The binder covers a mostly greasy face of the target, where leucines, valines and prolines from several strands and loops lie side by side. Glutamates, an arginine and a histidine break up that nonpolar ground. The target is a lipoyl domain-containing protein from Actinomadura; such domains typically carry a lipoyl group that ferries intermediates between the active sites of large enzyme complexes. The binder is a nanobody, numbered here sequentially along the chain. Every structure and every outcome below was computed by a structure prediction model; no assay measured any of them.

Target sequence: MESALVPLVVPQLGTAMDEVAVSRWLVQVGDAVRRGDPVVEIEAAKATSELEAPVDGVVTAIHVAEDAEIEVGQLLAEFEDRS
Starting binder sequence: QVQLQESGGGLVQAGGSLRLSCAASGNTFSINIMGWYRQAPGKERELVASIASQGATTYADSVKGRFTISRDNAKNTVYLQMNSLKPEDTAVYYCAAFRLRSDDNPLLGFVGYVYWGQGTQVTVSS

In the starting pose, the binder's framework residue Y37 packed on target residues L5 and E78 and hydrogen-bonded to E78. Framework L47 lay against H63 and L75, W116 met E2 and L5, and R45 formed a salt bridge with E2. The CDRs covered the rest. Each round tested two replacements together on the working design. A pair predicted to do better was carried forward; any other pair was dropped.

Round 1 was S50W + L108R. S50, in CDR2, only grazed target L75, while L108, in CDR3, packed on R35 and E52. Computed S50W + L108R vs. the working design: negative for predicted binding. Neither new side chain was placed with confidence, so the contacts explain little. One inference is that R108 brought a positive charge close to the target's own R35.

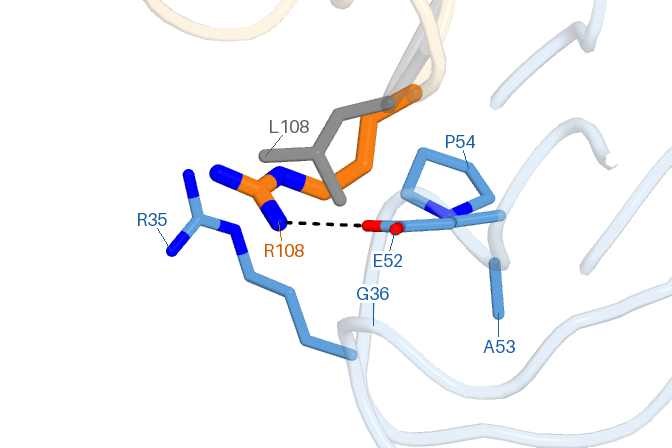
Close-up of L108R, with the old side chain in gray, the new one in orange and target residues R35, G36, E52, A53 and P54 in blue. Each close-up shows one of several predicted models, with close polar atoms joined by dashes; the text counts only contacts that most of the models share.

Round 2 was L100W + L107I, both in CDR3. L100 touched target P7 lightly; L107 packed on E52 and shared a backbone-to-backbone hydrogen bond with it. In the presence of L100W + L107I, predicted binding to the target appeared diminished. W100 now packed on V9, but I107 kept only a slight contact with P11, and neighboring L108 lost its packing on R35. The lost hydrogen bond at E52 probably cost more than the tryptophan's new contact returned.

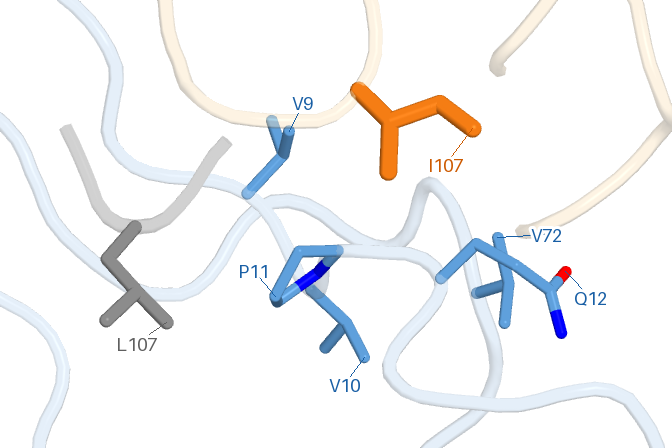
Close-up of L107I, with the old binder laid onto the new pose and target residues V9, V10, P11, Q12 and V72 shown.

Round 3 was T57G + D103L. T57, in CDR2, brushed target Q74, and D103, in CDR3, formed a salt bridge with R35. Log entry: mut T57G + D103L | predicted affinity flag: DOWN. Neither new residue had a dependable position. Leucine carries no charge, so it could not have kept the salt bridge, which may be part of the loss.

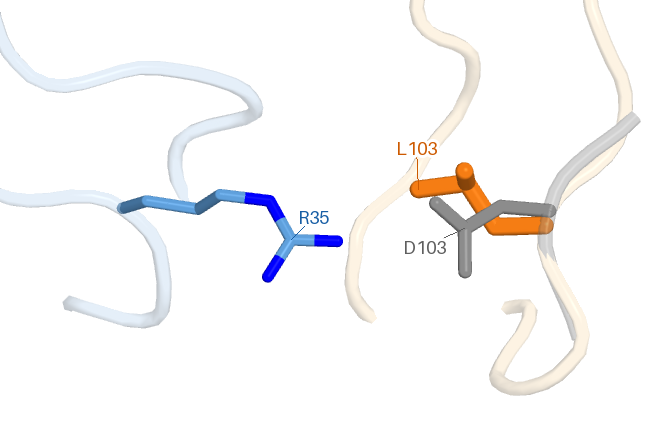
Close-up of D103L beside target residue R35.

Round 4 was A56S + L107Y. A56, in CDR2, packed on target E71 and Q74; L107 was still the residue packed on E52 and hydrogen-bonded to it through the backbone. With A56S + L107Y in place, the target was predicted to be engaged worse than by the working design. The model settled on no reliable placement for either residue. Tyrosine is much bulkier than leucine and may not have fitted, but the contacts cannot confirm it.

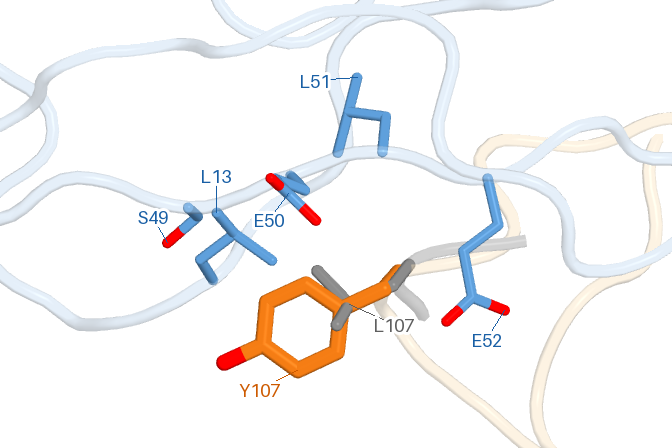
Close-up of L107Y, with target residues L13, S49, E50, L51 and E52.

Round 5 was A52V + F110Y. A52, in CDR2, packed on target G73, and F110, in CDR3, packed on V9. Computed A52V + F110Y vs. the working design: negative for predicted binding. Both new side chains were left without a trustworthy pose. F110Y set a polar hydroxyl near a nonpolar valine, which may have hurt, though A52V could equally be to blame.

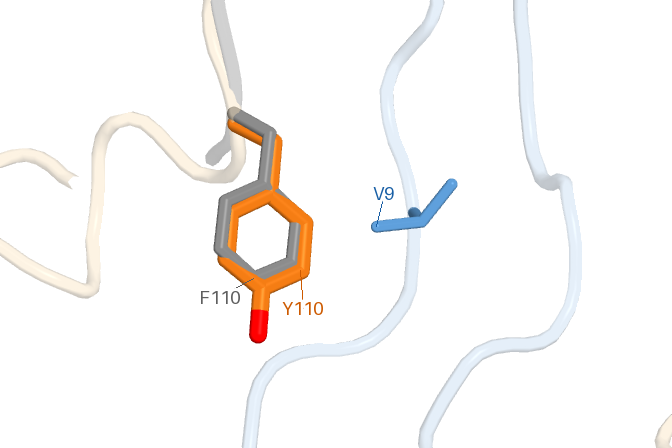
Close-up of F110Y beside target residue V9.

Round 6 was A56V + T57K, neighbors in CDR2. A56 packed on target E71 and Q74, and T57 touched Q74 lightly. In the presence of A56V + T57K, predicted binding appeared diminished. With no confident position for either residue, the contacts do not say why. Both new side chains are larger than the old ones, so crowding is a fair guess.

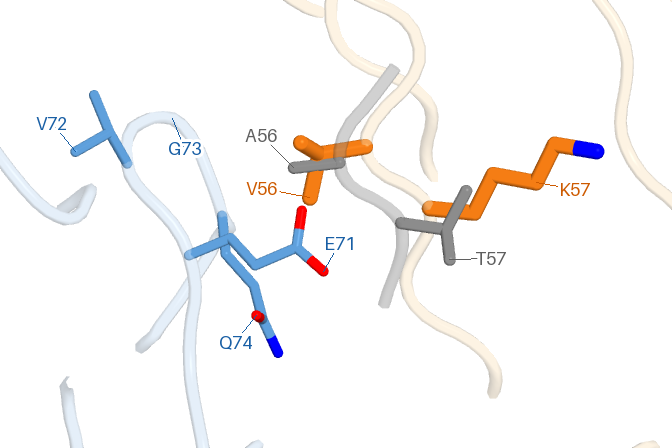
Close-up of A56V and T57K, with target residues E71, V72, G73 and Q74.

Round 7 was P106Y + F110M, both in CDR3. P106 skimmed target P11, and F110 packed on V9. Log entry: mut P106Y + F110M | predicted affinity flag: FLAT. Y106 packed on P11 and Q12, but M110 only grazed P54, and L107 lost both its packing on E52 and its backbone hydrogen bond there. The tyrosine's extra contact may have offset those losses. The pair was not carried forward.

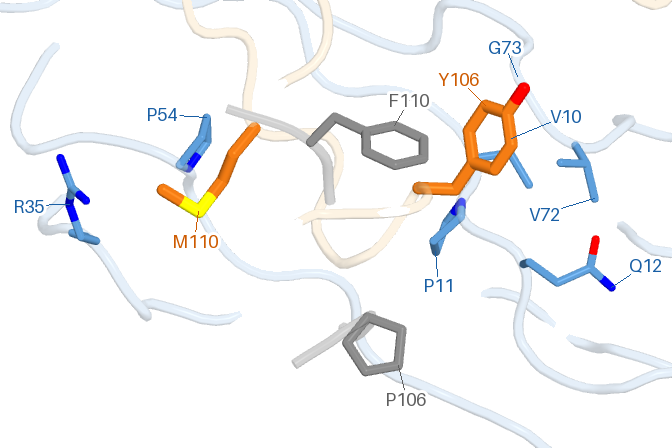
Close-up of P106Y and F110M, with the old binder laid onto the new pose and target residues V10, P11, Q12, R35, P54, V72 and G73 shown.

Round 8 was A56N + V114F. A56 packed on target E71 and Q74, while V114, late in CDR3, made slight contact with L5. With A56N + V114F in place, the target was predicted to be engaged worse than by the working design. Neither residue was modelled with confidence. Both replacements added bulk, which may not have been accommodated, but the round cannot separate them.

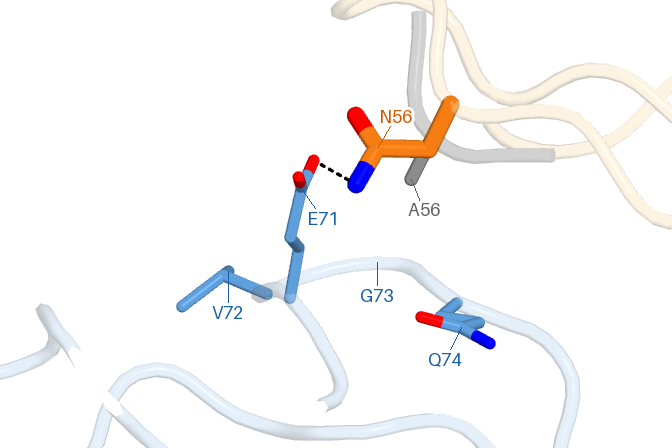
Close-up of A56N, with target residues E71, V72, G73 and Q74.

Round 9 was Q54L + L108H. Q54, in CDR2, had no steady contact with the target; L108 packed on R35 and E52. Computed Q54L + L108H vs. the working design: positive for predicted binding. Both replacements were carried forward. L54 still had no steady contact, and H108 lightly touched E52, A53 and P54. Elsewhere L100 gained packing on V9 and P106 on P11, while L107 lost its packing on E52 but kept the backbone hydrogen bond. Histidine, more polar than leucine, may sit more comfortably in this charged neighborhood, though the pair was never split.

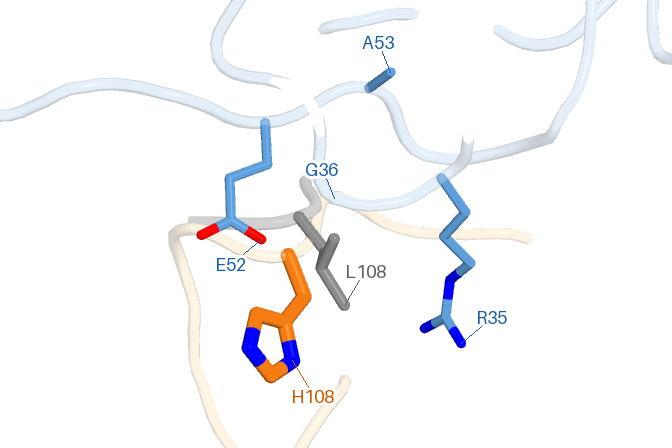
Close-up of L108H, with target residues R35, G36, E52 and A53.

Round 10 was A52Y + L107R. A52 packed on target G73, and L107 held its backbone hydrogen bond with E52. In the presence of A52Y + L107R, predicted binding appeared greatly diminished. Yet Y52 packed on V72 and G73, and R107 kept the backbone bond and packed on E52. N105 gained a hydrogen bond to E52, and H108 gained them to both R35 and E52. Against this, T57 lost a backbone hydrogen bond to Q74, L100 its packing on P7, and P106 its packing on P11. The added polar contacts apparently did not make up for those losses.

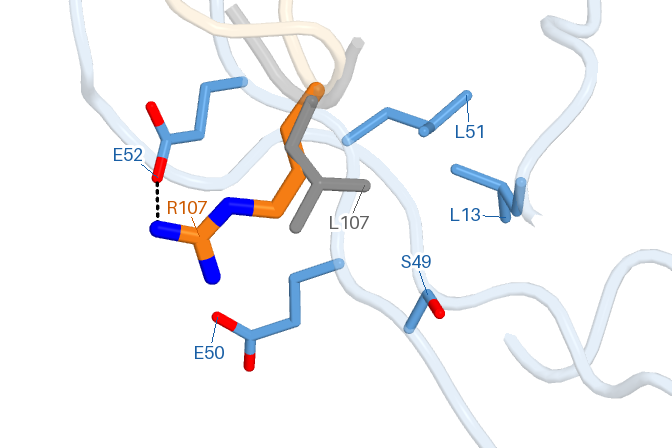
Close-up of L107R, with target residues L13, S49, E50, L51 and E52.

Round 11 was S50A + D104P. S50 made slight contact with target L75, and D104, in CDR3, had no steady contact. Log entry: mut S50A + D104P | predicted affinity flag: UP. Both replacements joined the working design. The listed contacts hardly moved: A50 still grazed L75, and P104 still touched nothing steadily. Alanine lacks serine's polar hydroxyl and may suit a leucine better, but the contacts do not settle which replacement helped.

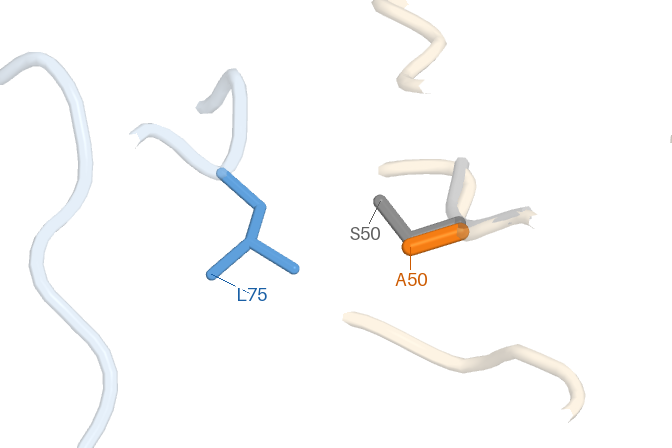
Close-up of S50A beside target residue L75.

Round 12 was A52L + F98Y. A52 packed on target G73, and F98, in CDR3, packed on L5 and P7. With A52L + F98Y in place, the target was predicted to be engaged far worse than by the working design. Neither new side chain had a dependable pose. Leucine's extra bulk against a glycine may have been poorly tolerated, but the tyrosine could share the blame.

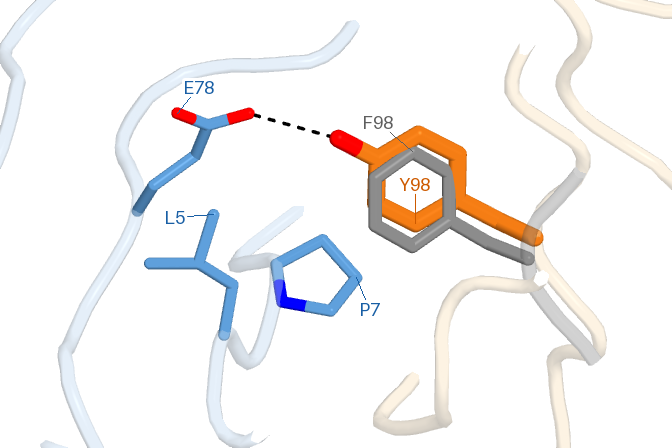
Close-up of F98Y, with target residues L5, P7 and E78.

Round 13 was T58L + H108T. T58, in CDR2, packed on target H63, and its side chain hydrogen-bonded to the backbone of L75. H108 lightly touched E52, A53 and P54. Computed T58L + H108T vs. the working design: strongly negative for predicted binding. L58 packed on H63 and L75, and T108 grazed E52 and A53. F98 gained packing on L75, L107 on E52 and V114 on L5. But L47 came away from L75 and A52 from G73, and T57 lost its backbone hydrogen bond to Q74. Leucine's side chain cannot form the hydrogen bond that threonine made, a likely part of the cost.

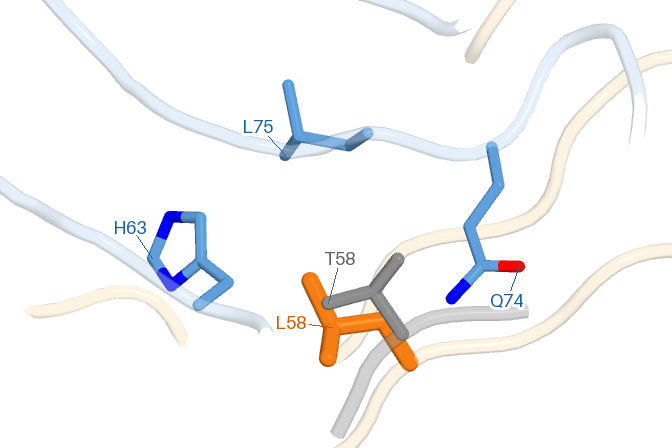
Close-up of T58L, with target residues H63, Q74 and L75.

Round 14 was D103Q + L107S, both in CDR3. D103 by now made only slight contact with target R35, and L107 held its backbone hydrogen bond with E52. In the presence of D103Q + L107S, predicted binding appeared diminished. S107 kept the backbone bond, but Q103 had no steady contact. F110 gained packing on P11 while P106 lost its own there. Glutamine has no charge to offer R35, which may have contributed.

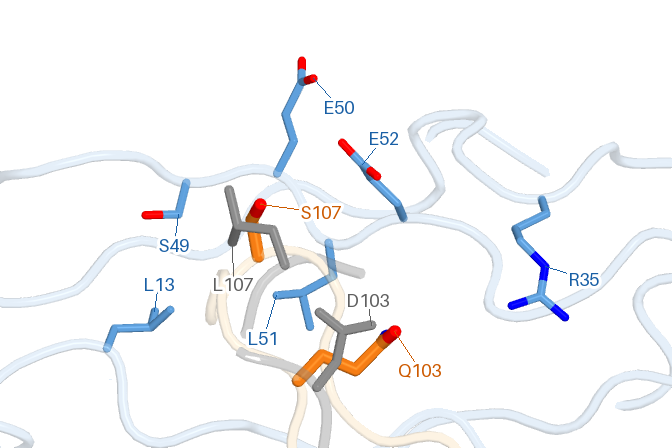
Close-up of L107S and D103Q, with target residues L13, R35, S49, E50, L51 and E52.

Round 15 was T58Y + H108Y. T58 packed on target H63 and hydrogen-bonded to the backbone of L75; H108 touched E52, A53 and P54 lightly. Log entry: mut T58Y + H108Y | predicted affinity flag: DOWN, by a large margin. Neither tyrosine was placed reliably. At position 58 tyrosine keeps a hydroxyl but is far larger than threonine, so size may be the problem there.

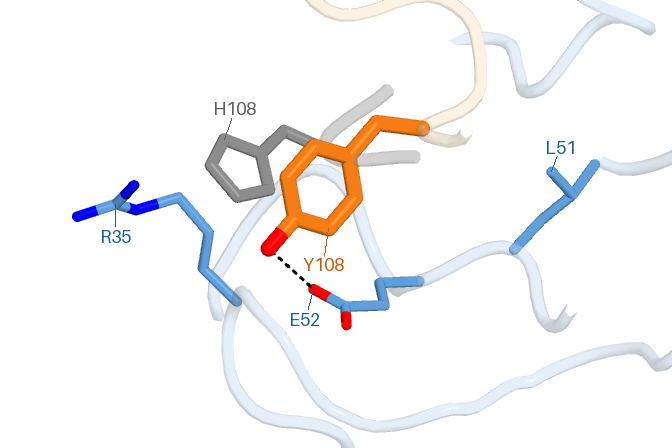
Close-up of H108Y, with target residues R35, L51 and E52.

Round 16 was T58I + L100K. T58 had the same contacts with target H63 and L75, and L100 packed on P7 and V9. With T58I + L100K in place, the target was predicted to be engaged far worse than by the working design. No confident pose emerged for either residue. Isoleucine is close to threonine in shape but has no hydroxyl, so losing the hydrogen bond is a plausible cause, alongside whatever the lysine did.

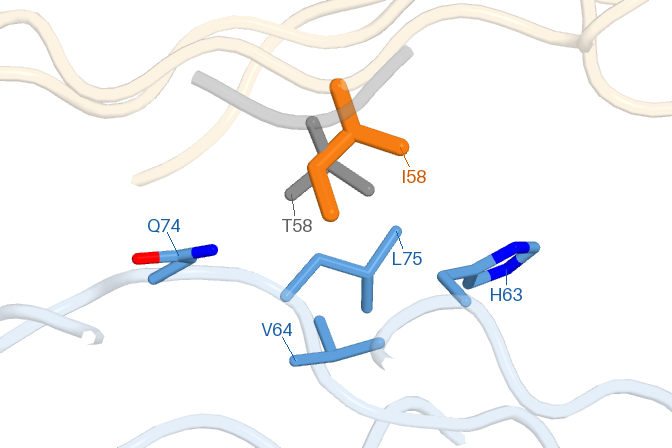
Close-up of T58I, with target residues H63, V64, Q74 and L75.

Round 17 was G109Y + V111T, both in CDR3. G109 skimmed target E52 and P54, and V111 skimmed R35 and P54. Computed G109Y + V111T vs. the working design: negative for predicted binding. Y109 packed on P54, and T111 kept the same light contacts. However, L100 lost its packing on P7, and P106 lost its packing on P11 and L13. A large ring in place of glycine may have disturbed the rest of the loop.

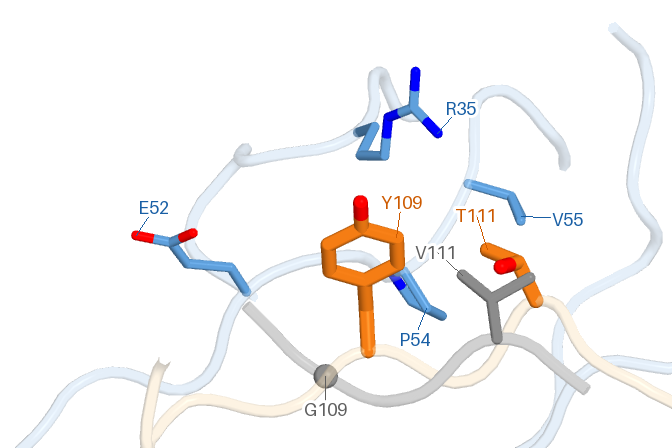
Close-up of G109Y and V111T, with target residues R35, E52, P54 and V55.

Round 18 was I33L + F110Q. I33, in CDR1, and F110, in CDR3, both packed on target V9. In the presence of I33L + F110Q, predicted binding appeared enhanced. Both replacements were carried forward. L33 now packed on L75, where A50 also gained packing, and Q110 lightly touched V6, P7, V9 and P54. The added nonpolar contact at L75 may account for the gain, though glutamine's share is unknown.

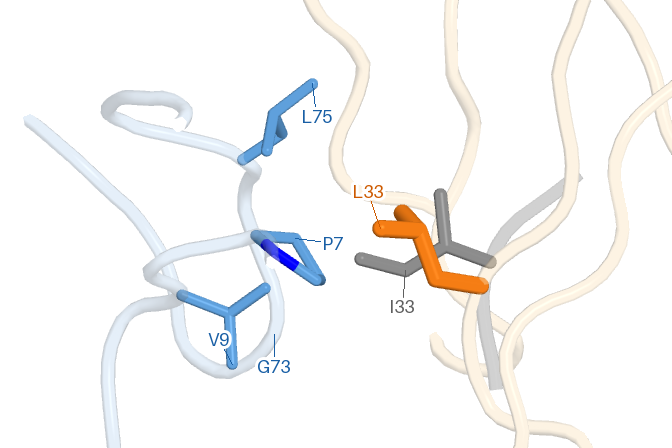
Close-up of I33L, with target residues P7, V9, G73 and L75.

Round 19 was L107R + H108G. L107 now packed on target L13 and S49 and kept its backbone hydrogen bond with E52; H108 grazed E52. Log entry: mut L107R + H108G | predicted affinity flag: DOWN. R107 packed on E50 and kept the backbone bond, G108 still grazed E52, and N105 gained a hydrogen bond to E52. Charged contact with E50 probably did not replace leucine's nonpolar packing on L13.

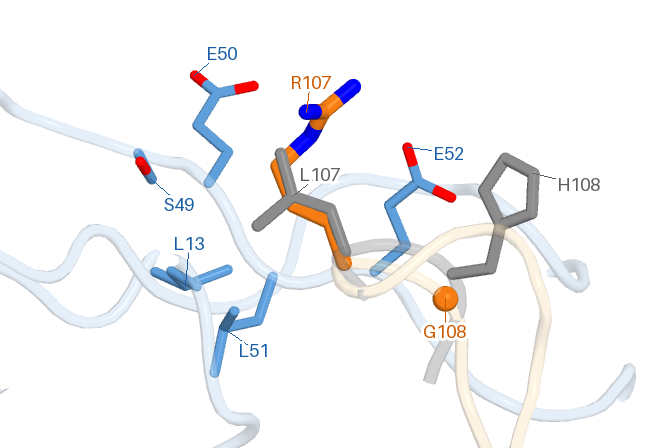
Close-up of L107R and H108G, with target residues L13, S49, E50, L51 and E52.

The best design overall was therefore the one from round 18, carrying Q54L, L108H, S50A, D104P, I33L and F110Q. It was predicted to bind far better than the start.

Final binder sequence: QVQLQESGGGLVQAGGSLRLSCAASGNTFSINLMGWYRQAPGKERELVAAIASLGATTYADSVKGRFTISRDNAKNTVYLQMNSLKPEDTAVYYCAAFRLRSDPNPLHGQVGYVYWGQGTQVTVSS

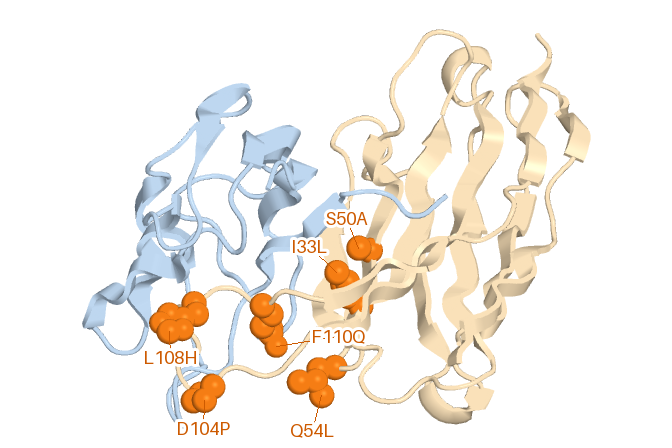
The whole final complex, with the target in pale blue, the binder in pale orange and the side chains that differ from the start as orange spheres.

What the predictions favor is a snug, mostly nonpolar fit with a few well-placed polar contacts. Around target L75, they favor leucine at 33 and alanine at 50, beside framework L47. Small residues suit the neighboring CDR2 positions: alanine at 52 against G73 and alanine at 56 against E71 and Q74. Every replacement tried at either position came in a losing pair. T58 looks most demanding, since leucine, tyrosine and isoleucine all featured in large predicted losses; a compact side chain able to hydrogen-bond to L75's backbone seems to be needed.

In CDR3, the predictions favor nonpolar F98 and L100 over P7 and its neighbors L5 and V9, with P106 against P11 and L13. Leucine is the safest choice at 107: isoleucine, tyrosine, serine and arginine all lost, even where the backbone bond to E52 survived. An acid at 103 near R35 is worth keeping. Histidine at 108 and glutamine at 110 arrived in winning pairs, so their own contributions remain uncertain.

The things to avoid are bulk against G73, loss of the hydroxyl at 58, and positive charge at 100 or 107, even with glutamates close by. Since all replacements were tested in pairs, each of these lessons is a lead to test singly. Framework Y37, L47 and W116 were never varied; their contacts in the final pose are a reason to leave them alone, not proof that they are essential.